Side-chain preferences of an antibody Fv modelled against a bacterial cytidine deaminase

The binder covered the exposed face of the N-terminal helix of a bacterial cytidine deaminase, together with nearby loops. This surface mixes lysine, arginine and glutamate side chains with a few nonpolar ones.

Target sequence: MNKEWKRLYEEAMSVLNPHDVSNKMWVGSVASAVLTKKGNIYKGICIDTDGSIGMCAERNALSTMLTYGESEITKVVSVYKDGNIIPSCGICREFMMHLGGDVENIEILLDKEGRTTRLIDLMPEYPRHK

Starting Fv: VH: DVQLQESGPSLVKPSQTLSLTCSVTGDPINGYEWSWIRKFPGNRLEYMGYVFGTGTTSYNPSLKSRISITRDTSKNQYYLDLNSVTTEDTATYYCANHLLTYWGQGTLVTVSA VL: DIVLTQSPATLSVTPGNSVSLSCRASQSDDIAIHWYQQKSHESPRLLIKFDSELVSGIPSRFSGSGSGTDFTLSINSVETEDFGMYFCQQNDEDQRTFGGGTKLEIK

Predicted complex (target, then binder):
């Protein structure tokens, strides 16, 4: 993968630490980093609970980004606890489609070799209206 | 803050196994990569390898026949075993985290008869 | 294998002058260079990551630059606390390597 993707991957890895918070909550099986159009990086970890209340790593990172007033991203990487790259889940894909800017062309890293795809290419038959 | 501390013998005889412990405080070691690096007397640094929090390892090819890096998440420690040492393995050994941003203070290990 | 060659091996400087330390990579394929300082009896300290990103808490007189195979650590107005060893480093999963180091010493 190229240097910019390596940086994003390392930022996600910097917070990837699976552990229990309590007997009802465990965190960090997935970490994610997003690159904004302005060049800033936000990162987040997934949150899991017994009650099906959760937060994906991507939405955690994006919530922080939105809190600081940015709404456009160009790249996203998500890393599983074994160090392997995984694509975002369907909820996170849909969430990203609602961001600002050129959301269809958000790049998603697929593996450590540097394969990428566009967000829209992970959403076949996505409803579009003109 | 994350803190790392090396411990183990300061003197090892040739042909023995060098065994070191890194004790980590401030964060669980269940994630991340946990590294061993050494500095030889001529100020040359060598990256030795890592153990990932899930137990996966990666070793410097020059060492992979002799090295083992393991961890014990219940003790929040990870370990270096270097087999069949020679005087050329005399170095200061460091443990360090991912991206090498937190380092232990280092422990000098001398290999001599 | 990616080999990092640092030059010069030793650099003598009078405090107050500026210096540049060189790190050359054997391969050009989008490698990222990190810079470390190690003073006597201390552990290495990260100064610069990803070629040019200054680490929080590091004085602004330190800067990094370069691309491809040629990378530079610059120190504007060297201070007496800056003397010691400087290493460049690159991360690849099985080929994480350090340069041979540059010793910065008082002239």
């Amino acid at each position: 993968m190229n240097k910019e993707w390596k940086r994003l991957y390392e930022e996600a890895m910097s917070v990837l630490n699976p552990h229990d918070v309590s007997n009802k909550m465990w965190v960090g099986s997935v970490a994610s980093a997003v690159l904004t159009k302005k060049g800033n990086i936000y990162k987040g970890i997934c949150i899991d609970t017994d009650g099906s209340i959760g937060m994906c790593a991507e939405r955690n990172a994006l919530s922080t980004m939105l809190t600081y007033g940015e709404s456009e991203i160009t790249k996203v990487v998500s890393v599983y606890k074994d160090g392997n790259i995984i694509p975002s889940c369907g909820i996170c894909r849909e969430f990203m489609m609602h961001l600002g800017g050129d959301v269809e062309n958000i790049e998603i890293l697929l593996d450590k070799e540097g394969r990428t795809t566009r967000l829209i290419d992970l959403m076949p038959e996505y409803p579009r209206h003109k | 803050d994350v803190q790392l501390q090396e411990s183990g013998p300061s003197l090892v005889k040739p042909s023995q196994t060098l065994s070191l412990t890194c004790s980590v405080t401030g964060d669980p070691i269940n994630g991340y990569e946990w590294s061993w690096i050494r500095k030889f007397p001529g100020n040359r640094l060598e990256y030795m390898g890592y153990v990932f929090g899930t137990g996966t390892t990666s070793y410097n090819p020059s060492l992979k026949s002799r090295i083992s890096i393991t961890r014990d998440t219940s003790k929040n420690q990870y370990y270096l075993d270097l087999n069949s040492v020679t005087t050329e393995d005399t170095a200061t050994y460091y443990c360090a985290n991912h991206l090498l941003t937190y380092w232990g203070q280092g422990t000098l290990v001398t290999v001599s008869a | 294998d990616i080999v990092l060659t640092q030059s010069p091996a030793t650099l003598s400087v009078t405090p107050g002058n500026s210096v540049s330390l060189s790190c050359r990579a054997s391969q050009s394929d989008d490698i990222a260079i990190h810079w470390y300082q190690q003073k006597s009896h201390e552990s290495p300290r990260l100064l610069i990551k990803f070629d040019s990103e200054l680490v929080s808490g590091i004085p602004s007189r330190f800067s990094g630059s370069g691309s491809g195979t040629d990378f530079t650590l610059s120190i504007n107005s060297v201070e007496t606390e800056d003397f010691g060893m400087y290493f460049c480093q690159q991360n690849d999963e099985d080929q994480r390597t350090f340069g041979g180091g540059t010793k910065l010493e008082i002239k």

All structures and binding outcomes were computed, and none was measured. Numbering runs sequentially along each chain, without an antibody scheme. Binder residues are marked heavy or light, and unmarked residues belong to the target.

Initially, the light chain faced K3, K6, R7, E10 and E11 on the helix. The heavy chain reached E10 and M13 and extended over L16 to P18 and K81 to G83. Each design was compared with the baseline, the best design up to that point.

1. Heavy D27→N + heavy N30→K + light D30→N made the predicted binding far weaker. In CDR-H1, heavy D27 had hydrogen-bonded to N17 and heavy N30 to the backbone of P18, while light D30 had rested against N2 and K3. The variant could not be placed reliably. Its added positive charge may have suited the lysine-bearing surface poorly, but no edit was isolated.

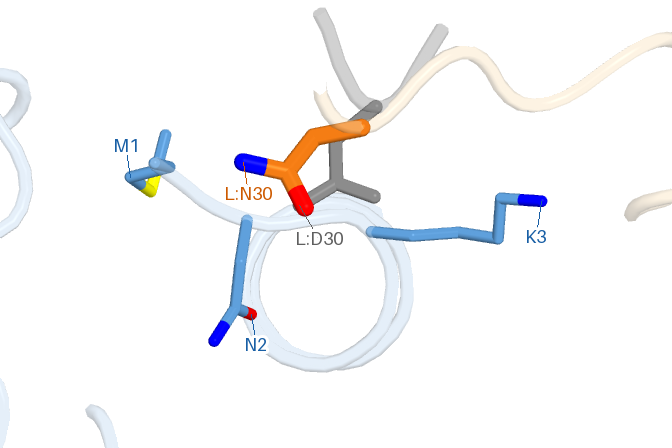
Light D30→N beside M1, N2 and K3, with the old side chain gray, the new one orange and target residues blue. Here and below, any dashes link polar atoms that lie close in one sampled model; the text follows the consensus of the predictions, so the two can differ.

2. With heavy I29→R, the binder was predicted to hold the target more firmly. The isoleucine in CDR-H1 had made no lasting contact, and the arginine only grazed S14 and N17, so the benefit was probably indirect. Heavy Y32 gained packing on P18, heavy L99 on S14, and light N91 a hydrogen bond to E10, although heavy D27, N30 and G31 each lost a hydrogen bond. This design became the baseline.

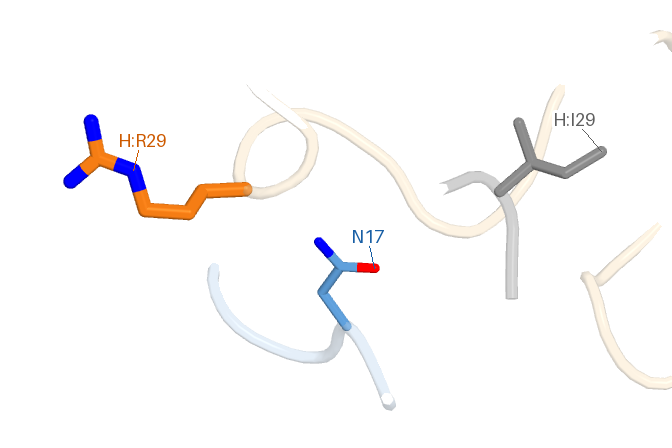
Heavy I29→R near N17, with the old binder laid onto the new pose.

3. The computed effect of heavy P28→Y + heavy F52→G + light D51→K was strongly unfavorable, and no dependable pose emerged. The backbone of heavy P28 had bonded to N17, heavy F52 in CDR-H2 had covered M13, D82 and G83, and light D51 in CDR-L2 had formed a salt bridge with K3. Removing the ring and reversing the charge were both plausible causes.

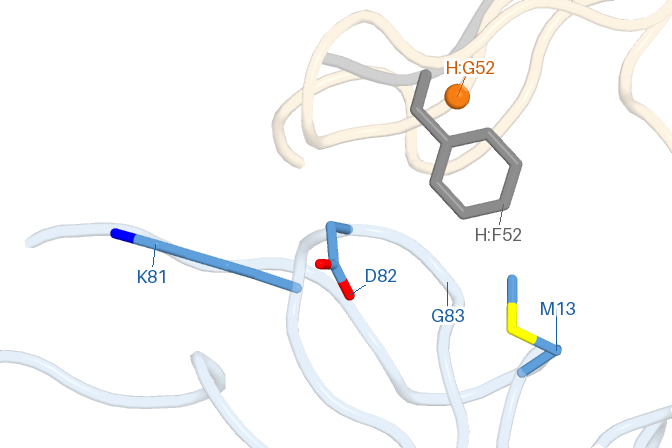
Heavy F52→G near M13, K81, D82 and G83, with the variant laid onto the earlier pose.

4. Heavy R29→F + heavy T56→L + light D30→Q loosened the predicted association. Heavy L56 packed on D82, which the threonine had only brushed, but heavy F29 found no stable partner. Light Q30 stayed against N2 and K3 without the aspartate's hydrogen bond to the K3 backbone. The bond from heavy P28 to N17 also disappeared, so the added packing apparently failed to offset the losses.

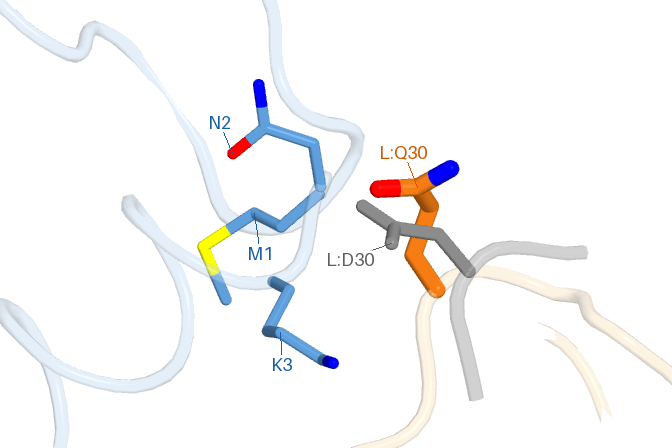
Light D30→Q beside M1, N2 and K3.

5. With heavy F52→D + light A32→G + light E53→Y, the binder was expected to hold far less firmly, and its position was uncertain. The edits removed the ring over M13, the methyl group against K3 and a salt bridge to R7, respectively. An aspartate near D82 might also have been repelled, although these effects could not be separated.

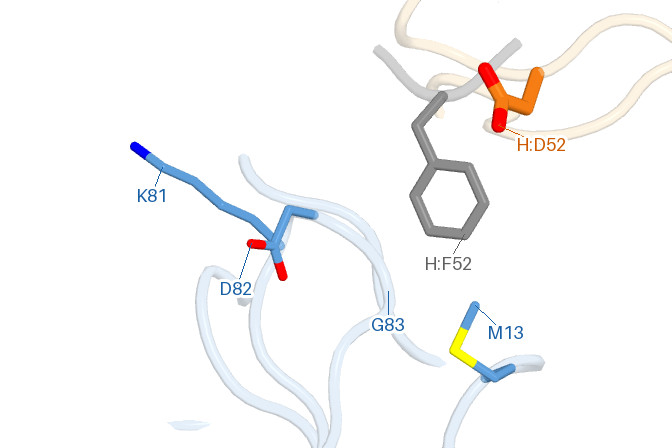
Heavy F52→D near M13, K81, D82 and G83.

6. Heavy T56→Y proved unfavorable for predicted binding. Like the threonine, this CDR-H2 tyrosine made only glancing contact with D82, so its bulk added no packing. A salt bridge between light D92 and K6 was lost elsewhere, which the local contacts did not explain.

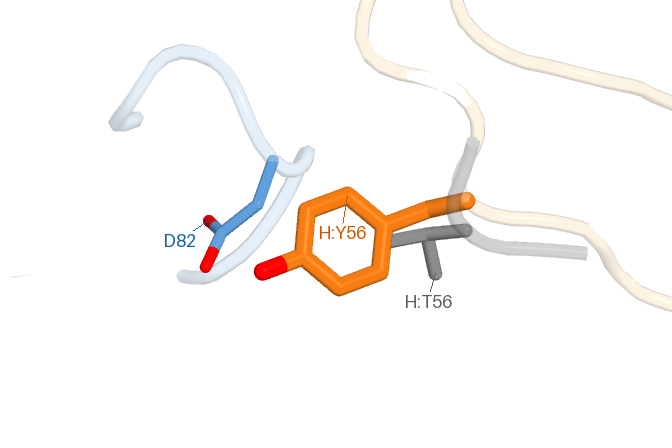
Heavy T56→Y beside D82.

7. Light F50→S alone made the binder adhere far less tightly in the model, leaving no reliable pose. The CDR-L2 phenylalanine had lain against K3, K6, R7 and E10. Such long charged side chains offer nonpolar stems for a ring to pack on, and serine was probably too small and polar to replace it.

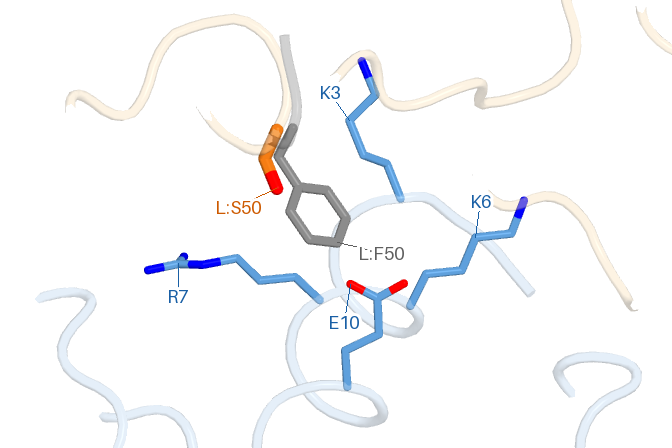
Light F50→S facing K3, K6, R7 and E10.

8. With heavy R29→F + light A32→F + light E93→D, the binder was predicted to hold about as firmly as before. Light F32 reached R7 as well as K3, and the backbone of heavy F29 bonded to N17. However, heavy P28 lost its own bond to N17, light F50 lost contact with K6, and light D93 gave up the glutamate's faint contacts with M1 and K112. Gains and losses appeared to cancel, and the baseline was retained.

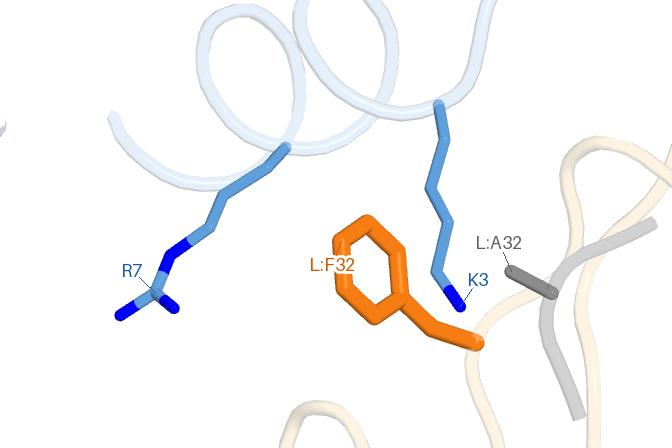
Light A32→F beside K3 and R7.

9. The modelled effect of heavy P28→I + light D30→E + light F50→L was a large loss of binding, with no trustworthy pose. The edits replaced the rigid proline by N17, lengthened the acid beside N2 and K3, and removed the ring from the helix. Design 7 made the last change a likely contributor, without establishing it.

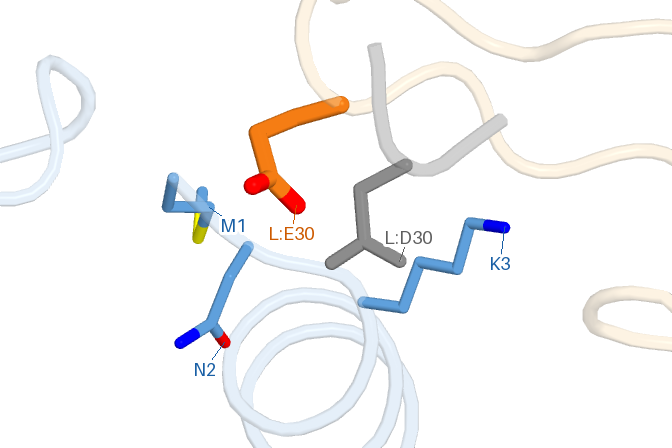
Light D30→E beside M1, N2 and K3.

10. Heavy F52→M + light D30→S + light F50→L sharply weakened predicted binding. The original residues had contacted M13, K3 and R7, among others, but no convincing pose showed what replaced these contacts. Leucine at light 50 had now appeared in two large losses, suggesting that nonpolar character alone might not suffice there.

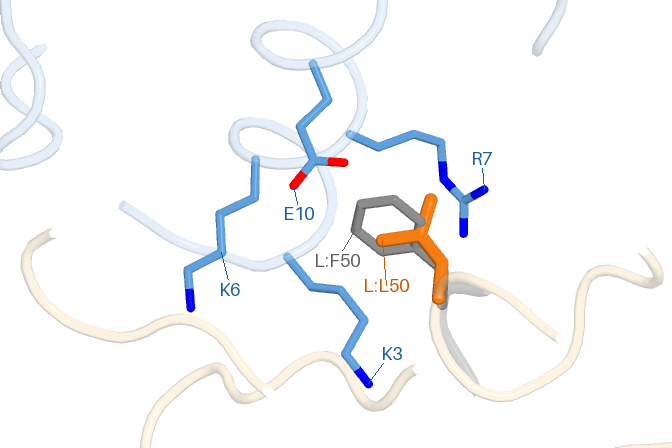
Light F50→L facing K3, K6, R7 and E10, with the variant laid onto the earlier pose.

11. With light D51→L, the binder was computed to hold far less firmly and could not be positioned with confidence. Leucine is close to aspartate in size but cannot form its salt bridge with K3. As the only edit, it pointed to this charge pair as a likely anchor.

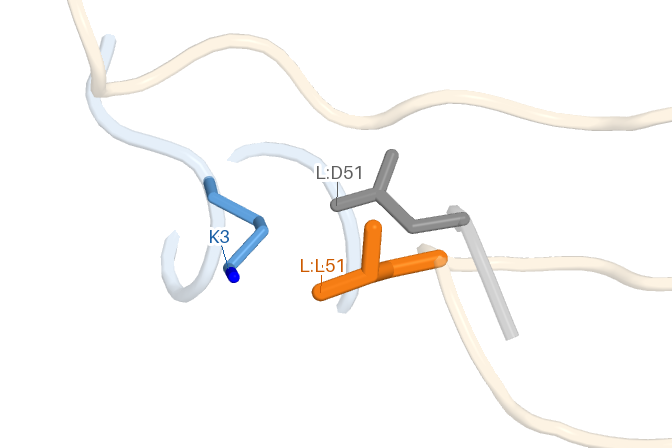
Light D51→L beside K3.

12. Heavy Y32→R + light I31→L + light D51→S had a strongly unfavorable predicted effect and yielded no credible pose. Heavy Y32 had packed on L16, P18 and K81 and bonded to the K81 backbone, while the backbone of light I31 had bonded to K3. Losing the light D51 salt bridge might alone have sufficed, so the other edits could not be judged.

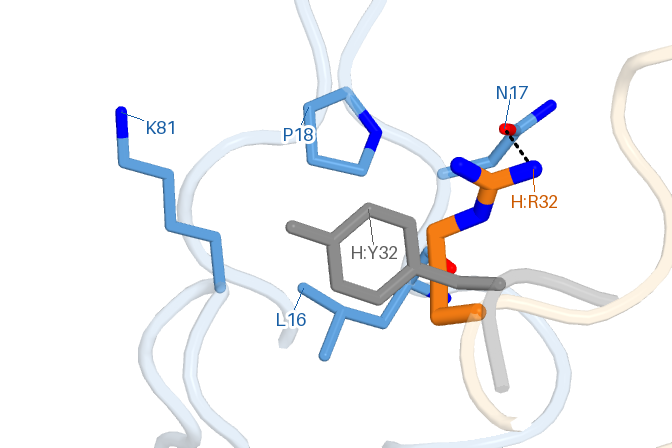
Heavy Y32→R near L16, N17, P18 and K81.

13. Heavy F52→L + heavy T54→S + light A32→V made the predicted association much tighter. Heavy L52 still packed on M13 and D82, and heavy S54 exchanged the threonine's packing for a hydrogen bond to the K81 backbone. Light V32 reached K6 as well as K3. New hydrogen bonds also joined heavy T56 to the D82 backbone and heavy H98 to E10, although light D30 lost its bond to K3. Smaller side chains may have let CDR-H2 sit closer to the target loop, but no edit could be credited alone. All three entered the baseline.

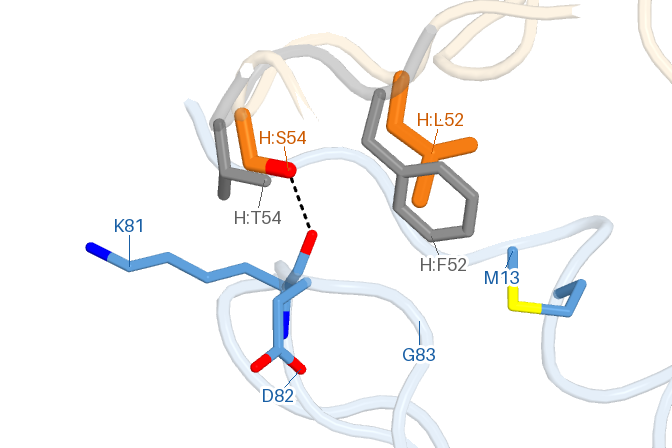
Heavy F52→L + heavy T54→S near M13, K81, D82 and G83.

14. With light N91→H + light E93→V + light Q95→H, all in CDR-L3, the binder was expected to hold more firmly. Light N91 had no persistent contact in the baseline, whereas the histidine both packed on E10 and hydrogen-bonded to it. Light V93 nestled against M1, Y9 and K112, where glutamate had only skimmed M1, consistent with a patch that suits a nonpolar group. Light 95 made no steady contact before or after. The three edits were carried forward together.

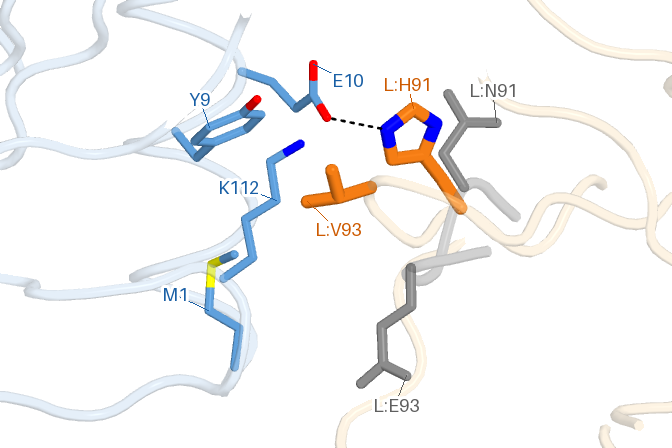
Light E93→V + light N91→H near M1, Y9, E10 and K112.

15. The computed effect of heavy Y32→W + light K49→E + light V93→I was unfavorable. Heavy W32 and light I93 kept the partners of their predecessors, and the framework position light 49 had no steady contact with either side chain. Despite some new packing elsewhere, light H91 lost its hydrogen bond to E10. That may have mattered, but the contacts did not fully explain the decline.

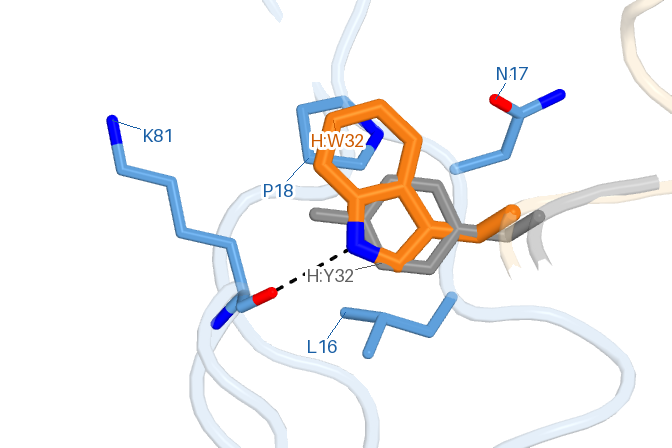
Heavy Y32→W near L16, N17, P18 and K81.

16. Heavy Y32→E + heavy E33→L + heavy H98→K greatly reduced predicted binding. Heavy L33 removed a like charge near E10, and heavy K98 in CDR-H3 formed a salt bridge with E10, though it lost the histidine's packing on E10 and S14. Heavy E32 only grazed L16 and N17, giving up the tyrosine's packing and its bond to K81, while heavy P28 lost its bond to N17. Better charge pairing apparently could not compensate.

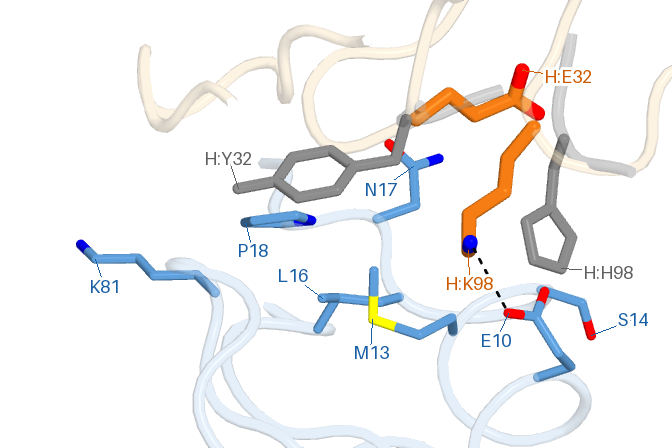
Heavy H98→K + heavy Y32→E near E10, M13, S14, L16, N17, P18 and K81.

Design 14 was the best overall, with a confidently modelled interface and much stronger predicted binding than the start. It carried heavy I29→R + heavy F52→L + heavy T54→S + light A32→V + light N91→H + light E93→V + light Q95→H.

Final Fv: VH: DVQLQESGPSLVKPSQTLSLTCSVTGDPRNGYEWSWIRKFPGNRLEYMGYVLGSGTTSYNPSLKSRISITRDTSKNQYYLDLNSVTTEDTATYYCANHLLTYWGQGTLVTVSA VL: DIVLTQSPATLSVTPGNSVSLSCRASQSDDIVIHWYQQKSHESPRLLIKFDSELVSGIPSRFSGSGSGTDFTLSINSVETEDFGMYFCQQHDVDHRTFGGGTKLEIK

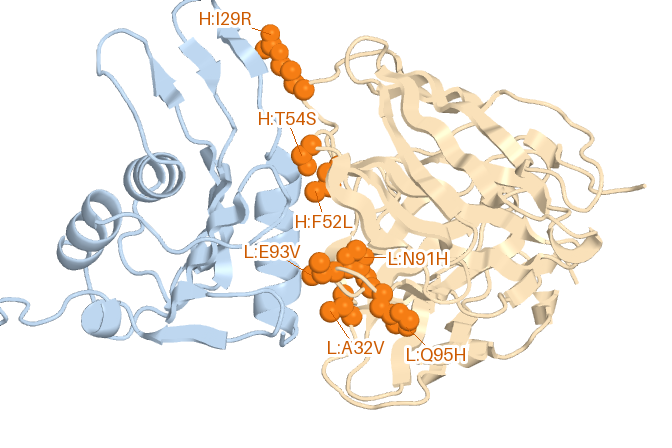
The final complex, with the target pale blue, the binder pale orange and side chains that differ from the start as orange spheres.

Against this target, the predictions most clearly favored an aspartate at light 51 to pair with K3 and a phenylalanine at light 50 to lie along the helix. Single edits also supported arginine over isoleucine at heavy 29 and threonine over tyrosine at heavy 56.

Combined edits suggested the remaining preferences. Histidines at heavy 98 and light 91 suited E10, offering both packing and hydrogen bonds. Tyrosine at heavy 32 spanned L16 to P18 and K81, leucine at heavy 52 covered M13, and small hydroxyl side chains at heavy 54 and 56 reached the backbone of K81 and D82. Valines suited light 32, against K3 and K6, and light 93, against M1, Y9 and K112.

The predictions argued against removing the acid at light 51 or the ring at light 50, and against bulk at heavy 56. More tentatively, they disfavored charged residues at heavy 32, replacing light D30, and trading broad packing for additional salt bridges.